# Designing a minibinder against the phosphatase KdsC

The target was 3-deoxy-D-manno-octulosonate 8-phosphate phosphatase KdsC from Candidatus Marinimicrobia, possibly just one domain of it: MVRPEQQESLRKIKVIISDVDGVMTDGGIILGAGGQEFKRYDVKDGMGITMARKAGLKVCIITGRKSESVAIRAEELKFDGVYQGYFNKVEAYQVMKKEFGLDDENFLHLGDDILDIPLFEIVGFSISPADGIKQVTAVVDHVTTAPGGRGVLRETVELVLEAQGKLDDVIKELTTFS

The starting design was a 76-residue minibinder: SDIYYLQDPKGNLFLAFKSKDDDGNTVYQIFYIDKDSNTRYPVFKIDADGEIEEKGDASAFGISVSDLEDAEVVSQ

Structure prediction before any mutation:
Amino acid sequence: MVRPEQQESLRKIKVIISDVDGVMTDGGIILGAGGQEFKRYDVKDGMGITMARKAGLKVCIITGRKSESVAIRAEELKFDGVYQGYFNKVEAYQVMKKEFGLDDENFLHLGDDILDIPLFEIVGFSISPADGIKQVTAVVDHVTTAPGGRGVLRETVELVLEAQGKLDDVIKELTTFS
Amino acid sequence: SDIYYLQDPKGNLFLAFKSKDDDGNTVYQIFYIDKDSNTRYPVFKIDADGEIEEKGDASAFGISVSDLEDAEVVSQ
Repeated sequence: MVRPEQQESLRKIKVIISDVDGVMTDGGIILGAGGQEFKRYDVKDGMGITMARKAGLKVCIITGRKSESVAIRAEELKFDGVYQGYFNKVEAYQVMKKEFGLDDENFLHLGDDILDIPLFEIVGFSISPADGIKQVTAVVDHVTTAPGGRGVLRETVELVLEAQGKLDDVIKELTTFS
Repeated sequence: SDIYYLQDPKGNLFLAFKSKDDDGNTVYQIFYIDKDSNTRYPVFKIDADGEIEEKGDASAFGISVSDLEDAEVVSQ
């Protein structure tokens, strides 16, 4: 449950920024021979991106780790912007702001670990997965019910769309066939 | 403008982010854009003296300093 002043902040959100590991995944990285790297994504987040797109809500990734599986997932889901290889996430954020022409209040950051903290202090709204580290869950505006890799991004999209009064209309549009 | 899109003769696409260092001098951060995944990777910096420093792993994309030097601003 979000407080009334938090609902007002959510109404201004135009972009959701997500980390990958520990948010879109459970934080597991499976390494194989030949340098193969596997991550497990949740299909609920895929529909979450579709719902966001229908409502004009942008979804982007900022991650410090460079990973081919992230690029593959991003191509599949058509994220509005992906920034890989940025341990200083504020650096990528400044570029993103200029590319979109938006203000800090228009951004929501979803993150689970200490590298996310500088963005939490800048953006209009901050969210941690249920299993984010203590230093993160103690400072964010909202903590999801889902843990990392179990539909956290989907839950976040629904929270924003609900606060904007768009969730029911988006579901109706996506389930109505002519 | 603080953002410039560049393309080299090989077709590589870059984003240059113009900013200021602590002394107020103009510097640039240069990102390679993979259009298929819509991903920006840090690859170079241009310091106040105009010197290009490789950041990240430009060679993993087959990109060199000379590719950036040959790149031209493209229309949006």

## The site

The site on the target combined a short strand (V82, Y83 and Q84), a helix (E91, Q94, V95, K98 and E99) and a second helix bearing A71 and E75. Loop residues K66, F79, D80, G85 and Y86 lay around them. The binder's strand 4 paired with the target strand, while strands 1 to 3 presented side chains to the V95 helix.

All structures here were modeled, so every effect on binding is a prediction and none is a measurement. Each trial added mutations to the current lead, the best design up to that point, and was compared with it.

## The helix face and the paired strand

Trial 1 introduced I3L on binder strand 1, and predicted binding was essentially unchanged. Leucine rested against target K98 and E99 just as isoleucine had. Both can meet the nonpolar stems of these charged residues, so the branching pattern seemed to matter little. The starting design remained the current lead.

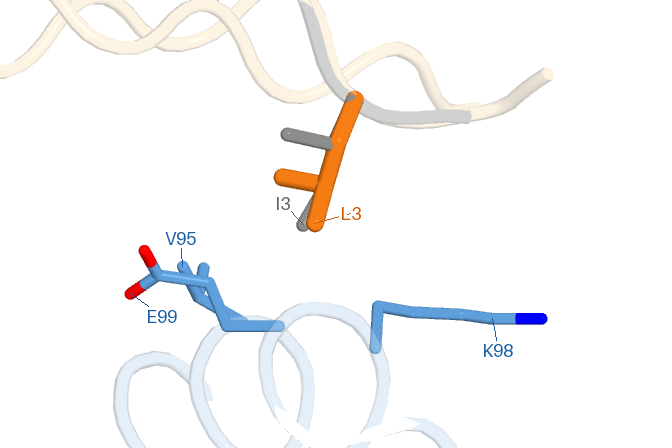
I3L near target V95, K98 and E99, with the old side chain in gray, the new one in orange and target residues in blue. Only one of the repeated predictions is pictured each time, with dashes for its possible hydrogen bonds; the text counts only contacts that most of the models share.

Trial 2 combined Y41L and P42K on strand 4 and was predicted to diminish binding. Binder Y41 had lain against target K66 and Q84 and hydrogen-bonded to Q84, whereas leucine only grazed K66. Lysine at 42 formed a salt bridge with target E91 but gave up proline's fit against G85 and Y86. Binder T39 also lost contact with Q84, and binder R40 lost its backbone hydrogen bond to it. The new charge pair apparently could not repay a loosened strand, and both mutations were dropped.

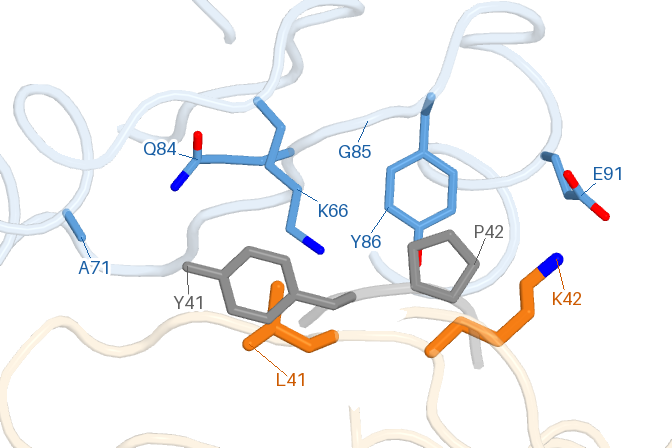
Y41L and P42K with target K66, Q84, G85, Y86 and E91.

In trial 3, Y5R and D36K together left predicted binding about the same. On strand 1, arginine replaced tyrosine's hydrogen bond to target E99 with a salt bridge. In the loop before strand 4, lysine settled against target E75, where aspartate had placed a like charge. Binder R40 gained packing with E99, while binder Q29 lost its hydrogen bond to E91. Better charge matching brought no net benefit, and the pair was not kept.

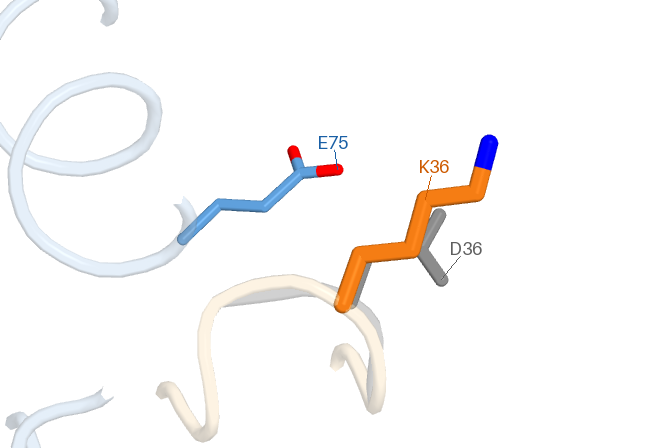
D36K beside target E75.

Trial 4 made P42Y, which was predicted to diminish binding sharply. Proline had fitted against target G85 and Y86, but the variant had no reliable bound arrangement. A large aromatic ring may be hard to accommodate so near the target backbone, and tyrosine also lacks proline's restraint on the chain. Proline stayed.

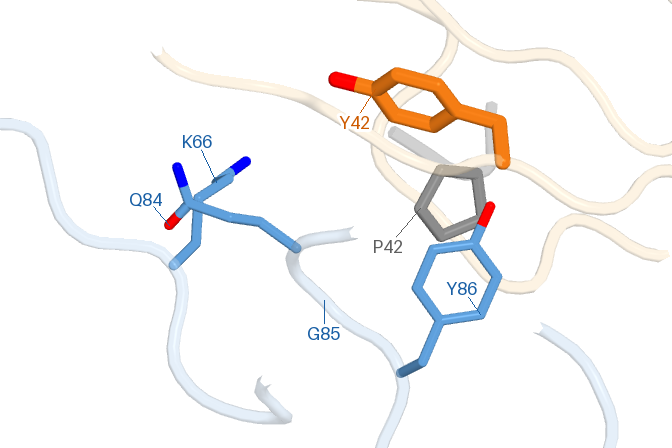
P42Y laid onto the earlier design's pose, near target K66, Q84, G85 and Y86.

A large predicted loss of binding followed L15Y and T39W in trial 5. Binder L15, on strand 2, had touched target V95 and E99, and binder T39, on strand 4, had touched V82 and Q84. The variant could not be placed on the target with confidence. Either enlargement might have crowded the interface, and neither was retained.

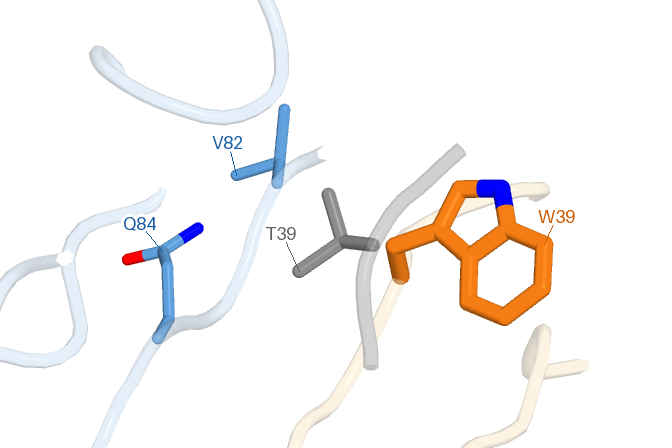
T39W laid onto the earlier design's pose, beside target V82 and Q84.

## The loops and the middle of the sheet

Trial 6 paired I3L with D36E, with no appreciable effect on predicted binding. Leucine again preserved the contacts with target K98 and E99. The longer glutamate reached target E75 but still set one negative charge beside another. The current lead was unchanged.

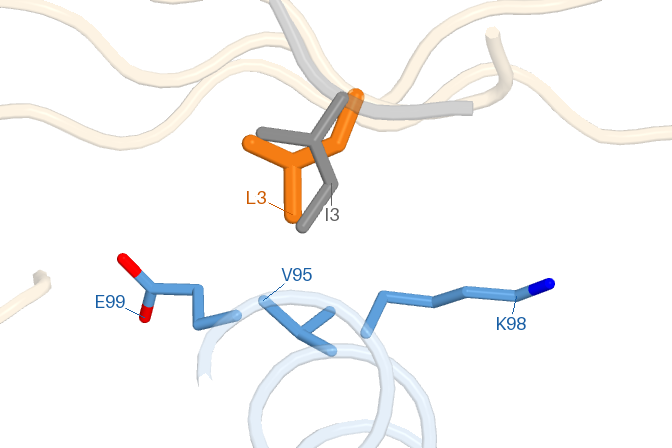
I3L next to target V95, K98 and E99.

Trial 7 tested D36K alone, and it was predicted to boost binding. Lysine lay against target E75, and binder R40 gained packing with E99. No salt bridge to E75 appeared, so relief of repulsion was a plausible explanation, consistent with glutamate's failure to help. Since trial 3 had included the same mutation, Y5R seemed to have canceled the benefit there. The D36K design became the current lead.

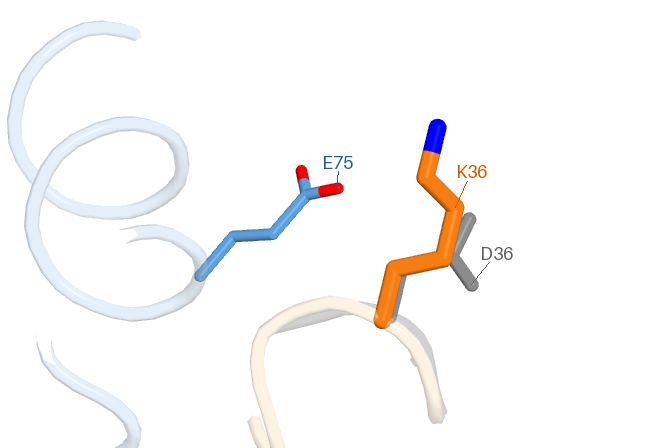
D36K and the neighboring target residue E75.

With L15I in trial 8, predicted binding held steady. Isoleucine kept leucine's contacts with target V95 and E99, suggesting that this strand 2 position accepted either aliphatic shape. Leucine was retained.

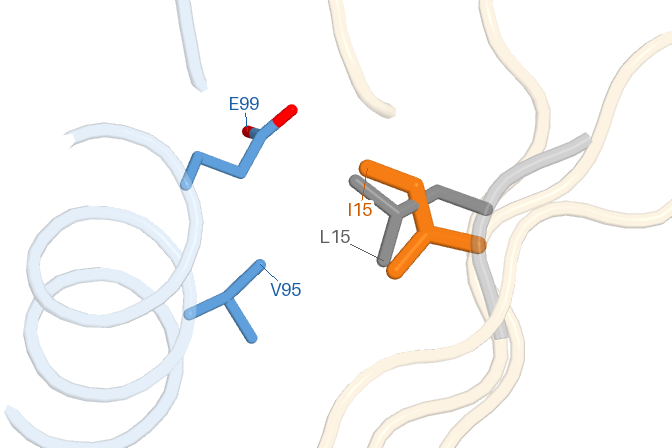
L15I facing target V95 and E99.

Trial 9 brought in N38L and D57W, which were predicted to diminish binding greatly. On strand 4, binder N38 had hydrogen-bonded to the backbone of target F79 and D80 and paired through its own backbone with V82. Leucine, which has no polar side-chain group, lost these bonds and only brushed V82. Tryptophan at loop position 57 made fuller contact with target K66 than aspartate had, while binder R40 lost its packing with E99. The missing hydrogen bonds were the likelier cause, although N38L was not tested alone. Both mutations were discarded.

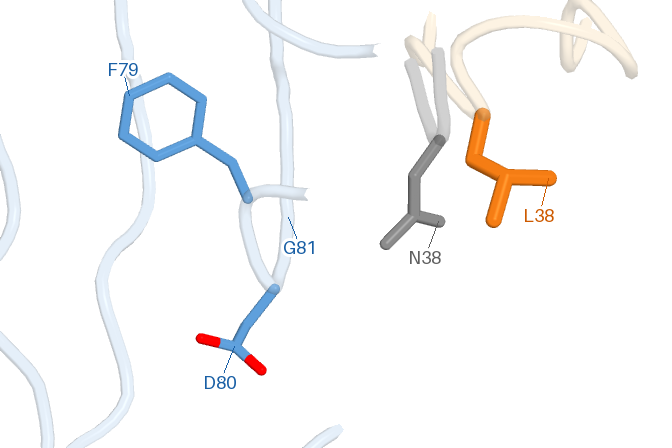
N38L near target F79, D80 and G81.

F17W and T39Q, in trial 10, were predicted to diminish binding substantially. On strand 2, tryptophan kept phenylalanine's contacts with target Q94 and V95 but not with K98. Glutamine at 39 stayed against target V82, reached A71 and hydrogen-bonded to Q84. Binder Y5 gained packing with E99, but packing was lost between binder D2 and target K98, I3 and E99, and L15 and V95. The larger ring may have unsettled the sheet's fit on the helix, though the glutamine could have contributed. The pair was set aside.

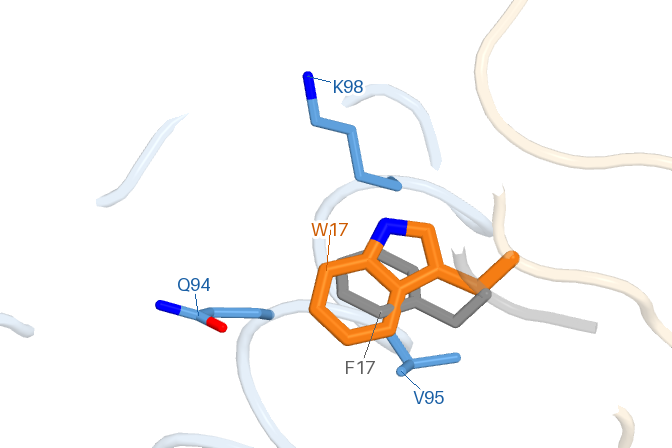
F17W against target Q94, V95 and K98.

## Strands 3 and 4

Trial 11 made Q29K and F31M on strand 3 and was predicted to boost binding. In the current lead, binder Q29 had only skimmed target Y86 and E91, whereas lysine lay along E91 and formed a salt bridge with it. Flexible methionine preserved phenylalanine's contacts with target Y86 and V95, although binder R40 lost its packing with E99. The salt bridge was the most visible gain, but no variant separated the two mutations. Both joined D36K in the current lead.

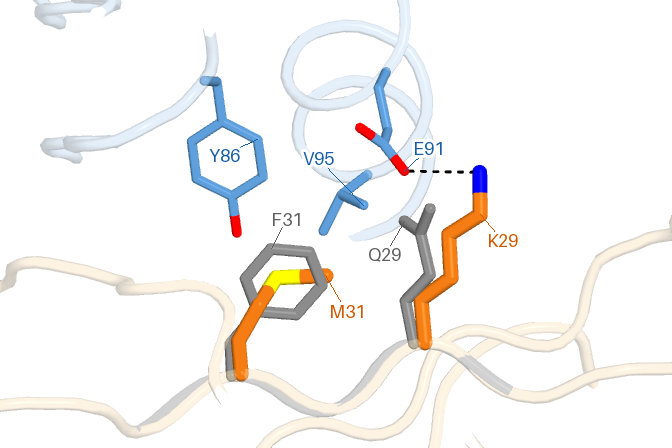
Q29K and F31M with target Y86, E91 and V95.

Predicted binding fell steeply with R40Q in trial 12. Arginine had linked two parts of the site: its backbone paired with target V82 and Q84, while its side chain lay against Y83 and formed a salt bridge with E99. The glutamine variant yielded no trustworthy complex. Glutamine can make the same backbone bonds, so arginine's length and charge were probably what mattered. R40 stayed.

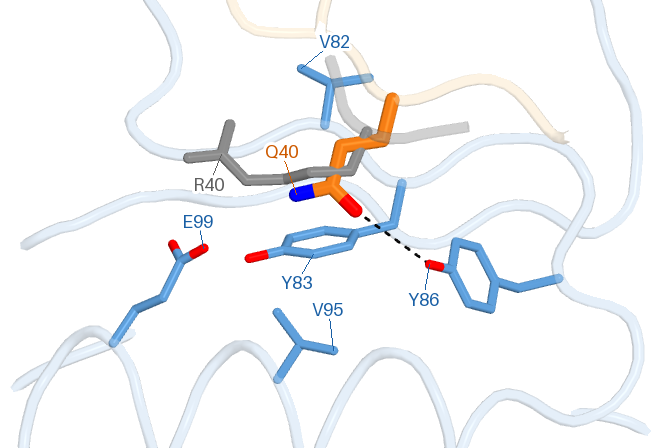
R40Q among target V82, Y83, Y86, V95 and E99.

## The rim and the central contacts

Trial 13 placed A60S in a binder loop and made little difference to predicted binding. Alanine had scarcely reached target K66, whereas serine hydrogen-bonded to it, and binder F61 also came into contact with K66. A bond to a flexible lysine may gain little over the bonds both groups make with water. The mutation was not carried forward.

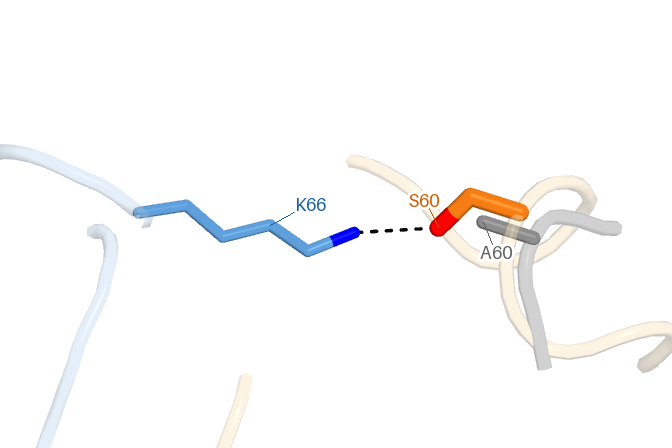
A60S beside target K66.

In trial 14, I3L with S75A was predicted to be roughly neutral for binding. Leucine once more matched isoleucine against target K98 and E99. Binder position 75, in a loop near the C-terminus, had no lasting target contact as either serine or alanine. The current lead stood.

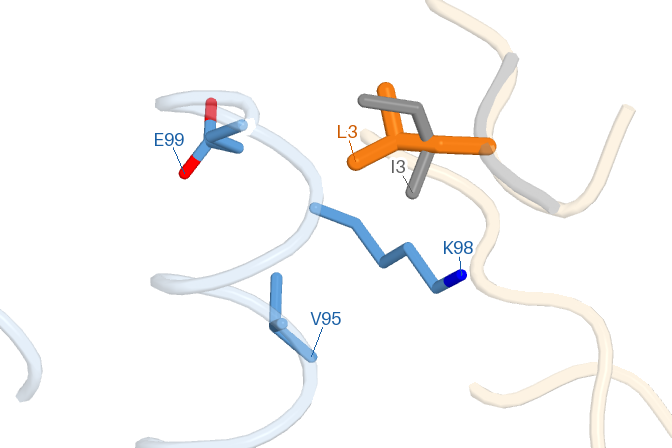
I3L alongside target V95, K98 and E99.

Trial 15 combined M31P and P42R and was predicted to diminish binding severely. Binder M31 had touched target Y86 and V95, and binder P42 had touched G85 and Y86, but the variant had no dependable binding pose. Proline lacks a backbone NH and could have disrupted strand 3, while arginine removed the compact ring at 42. Either might explain the result, and neither was kept.

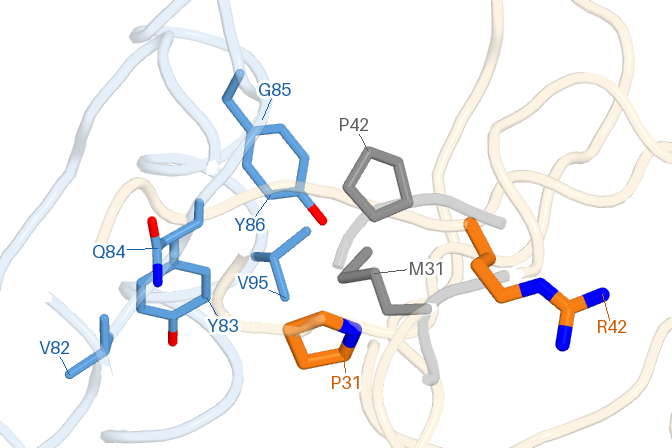
M31P and P42R laid onto the earlier design's pose, near target V82 to Y86 and V95.

F17I, in trial 16, was predicted to diminish binding by a wide margin. Phenylalanine had covered target Q94 and V95, but isoleucine reached only V95. Binder L15 also lost contact with V95, and binder P42 with G85. Because tryptophan had also disturbed neighboring contacts in trial 10, this position seemed to need phenylalanine's particular size and shape. F17 was retained.

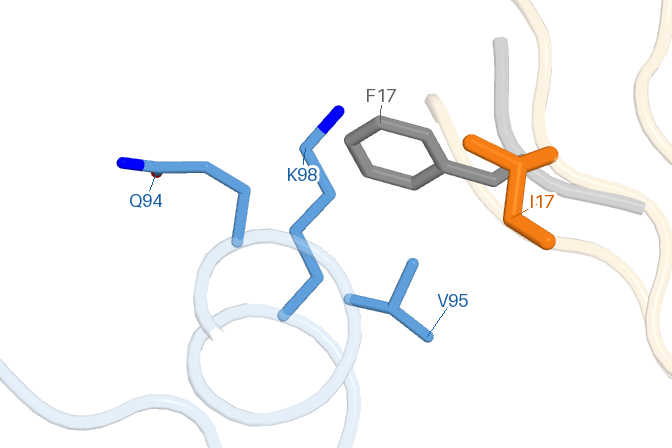
F17I facing target Q94, V95 and K98.

Trial 17 made V43T on strand 4, leaving predicted binding much as it was. The two side chains are similar in shape, and neither made persistent contact with the target. Valine stayed.

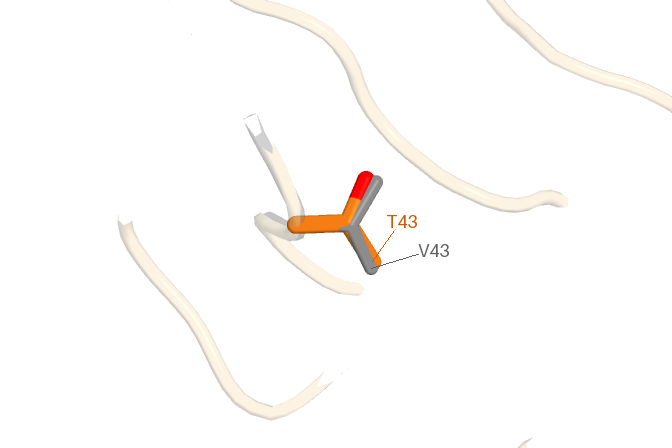
V43T, with no target residue close enough to be drawn.

## The whole interface

The best design came from trial 11 and carried Q29K, F31M and D36K. Its interface was modeled with confidence, and it was predicted to bind far better than the starting design.

Its sequence was: SDIYYLQDPKGNLFLAFKSKDDDGNTVYKIMYIDKKSNTRYPVFKIDADGEIEEKGDASAFGISVSDLEDAEVVSQ

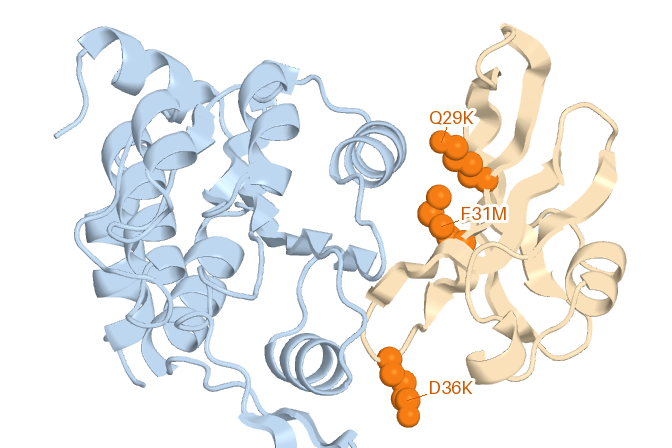
The final complex, with the target in pale blue, the binder in pale orange and side chains that differ from the start as orange spheres.

Along the target's V82 to Q84 strand, the predictions favored keeping binder residues 38 to 42 intact. Arginine at 40, reaching target E99, and compact proline at 42, against G85 and Y86, had the most direct support. Paired mutations also argued for asparagine at 38 to bond with the target backbone, a small residue at 39, and tyrosine at 41 to meet K66 and Q84.

Around target V95, the models favored well-fitted nonpolar side chains on the binder: phenylalanine at 17, leucine or isoleucine at 3 and 15, and methionine at 31, where phenylalanine made the same contacts. Toward the acidic target residues, they favored lysine at 36 beside E75 and, as part of a pair, lysine at 29 beside E91. Positive charge did not help everywhere, as tyrosine appeared preferable to arginine at binder position 5.

The predictions argued against an acidic residue next to target E75, resizing binder F17 or replacing R40 or P42. More tentatively, they disfavored bulky aromatics at binder positions 15 and 39 and proline within strand 3. Added contacts with target K66 brought no predicted gain.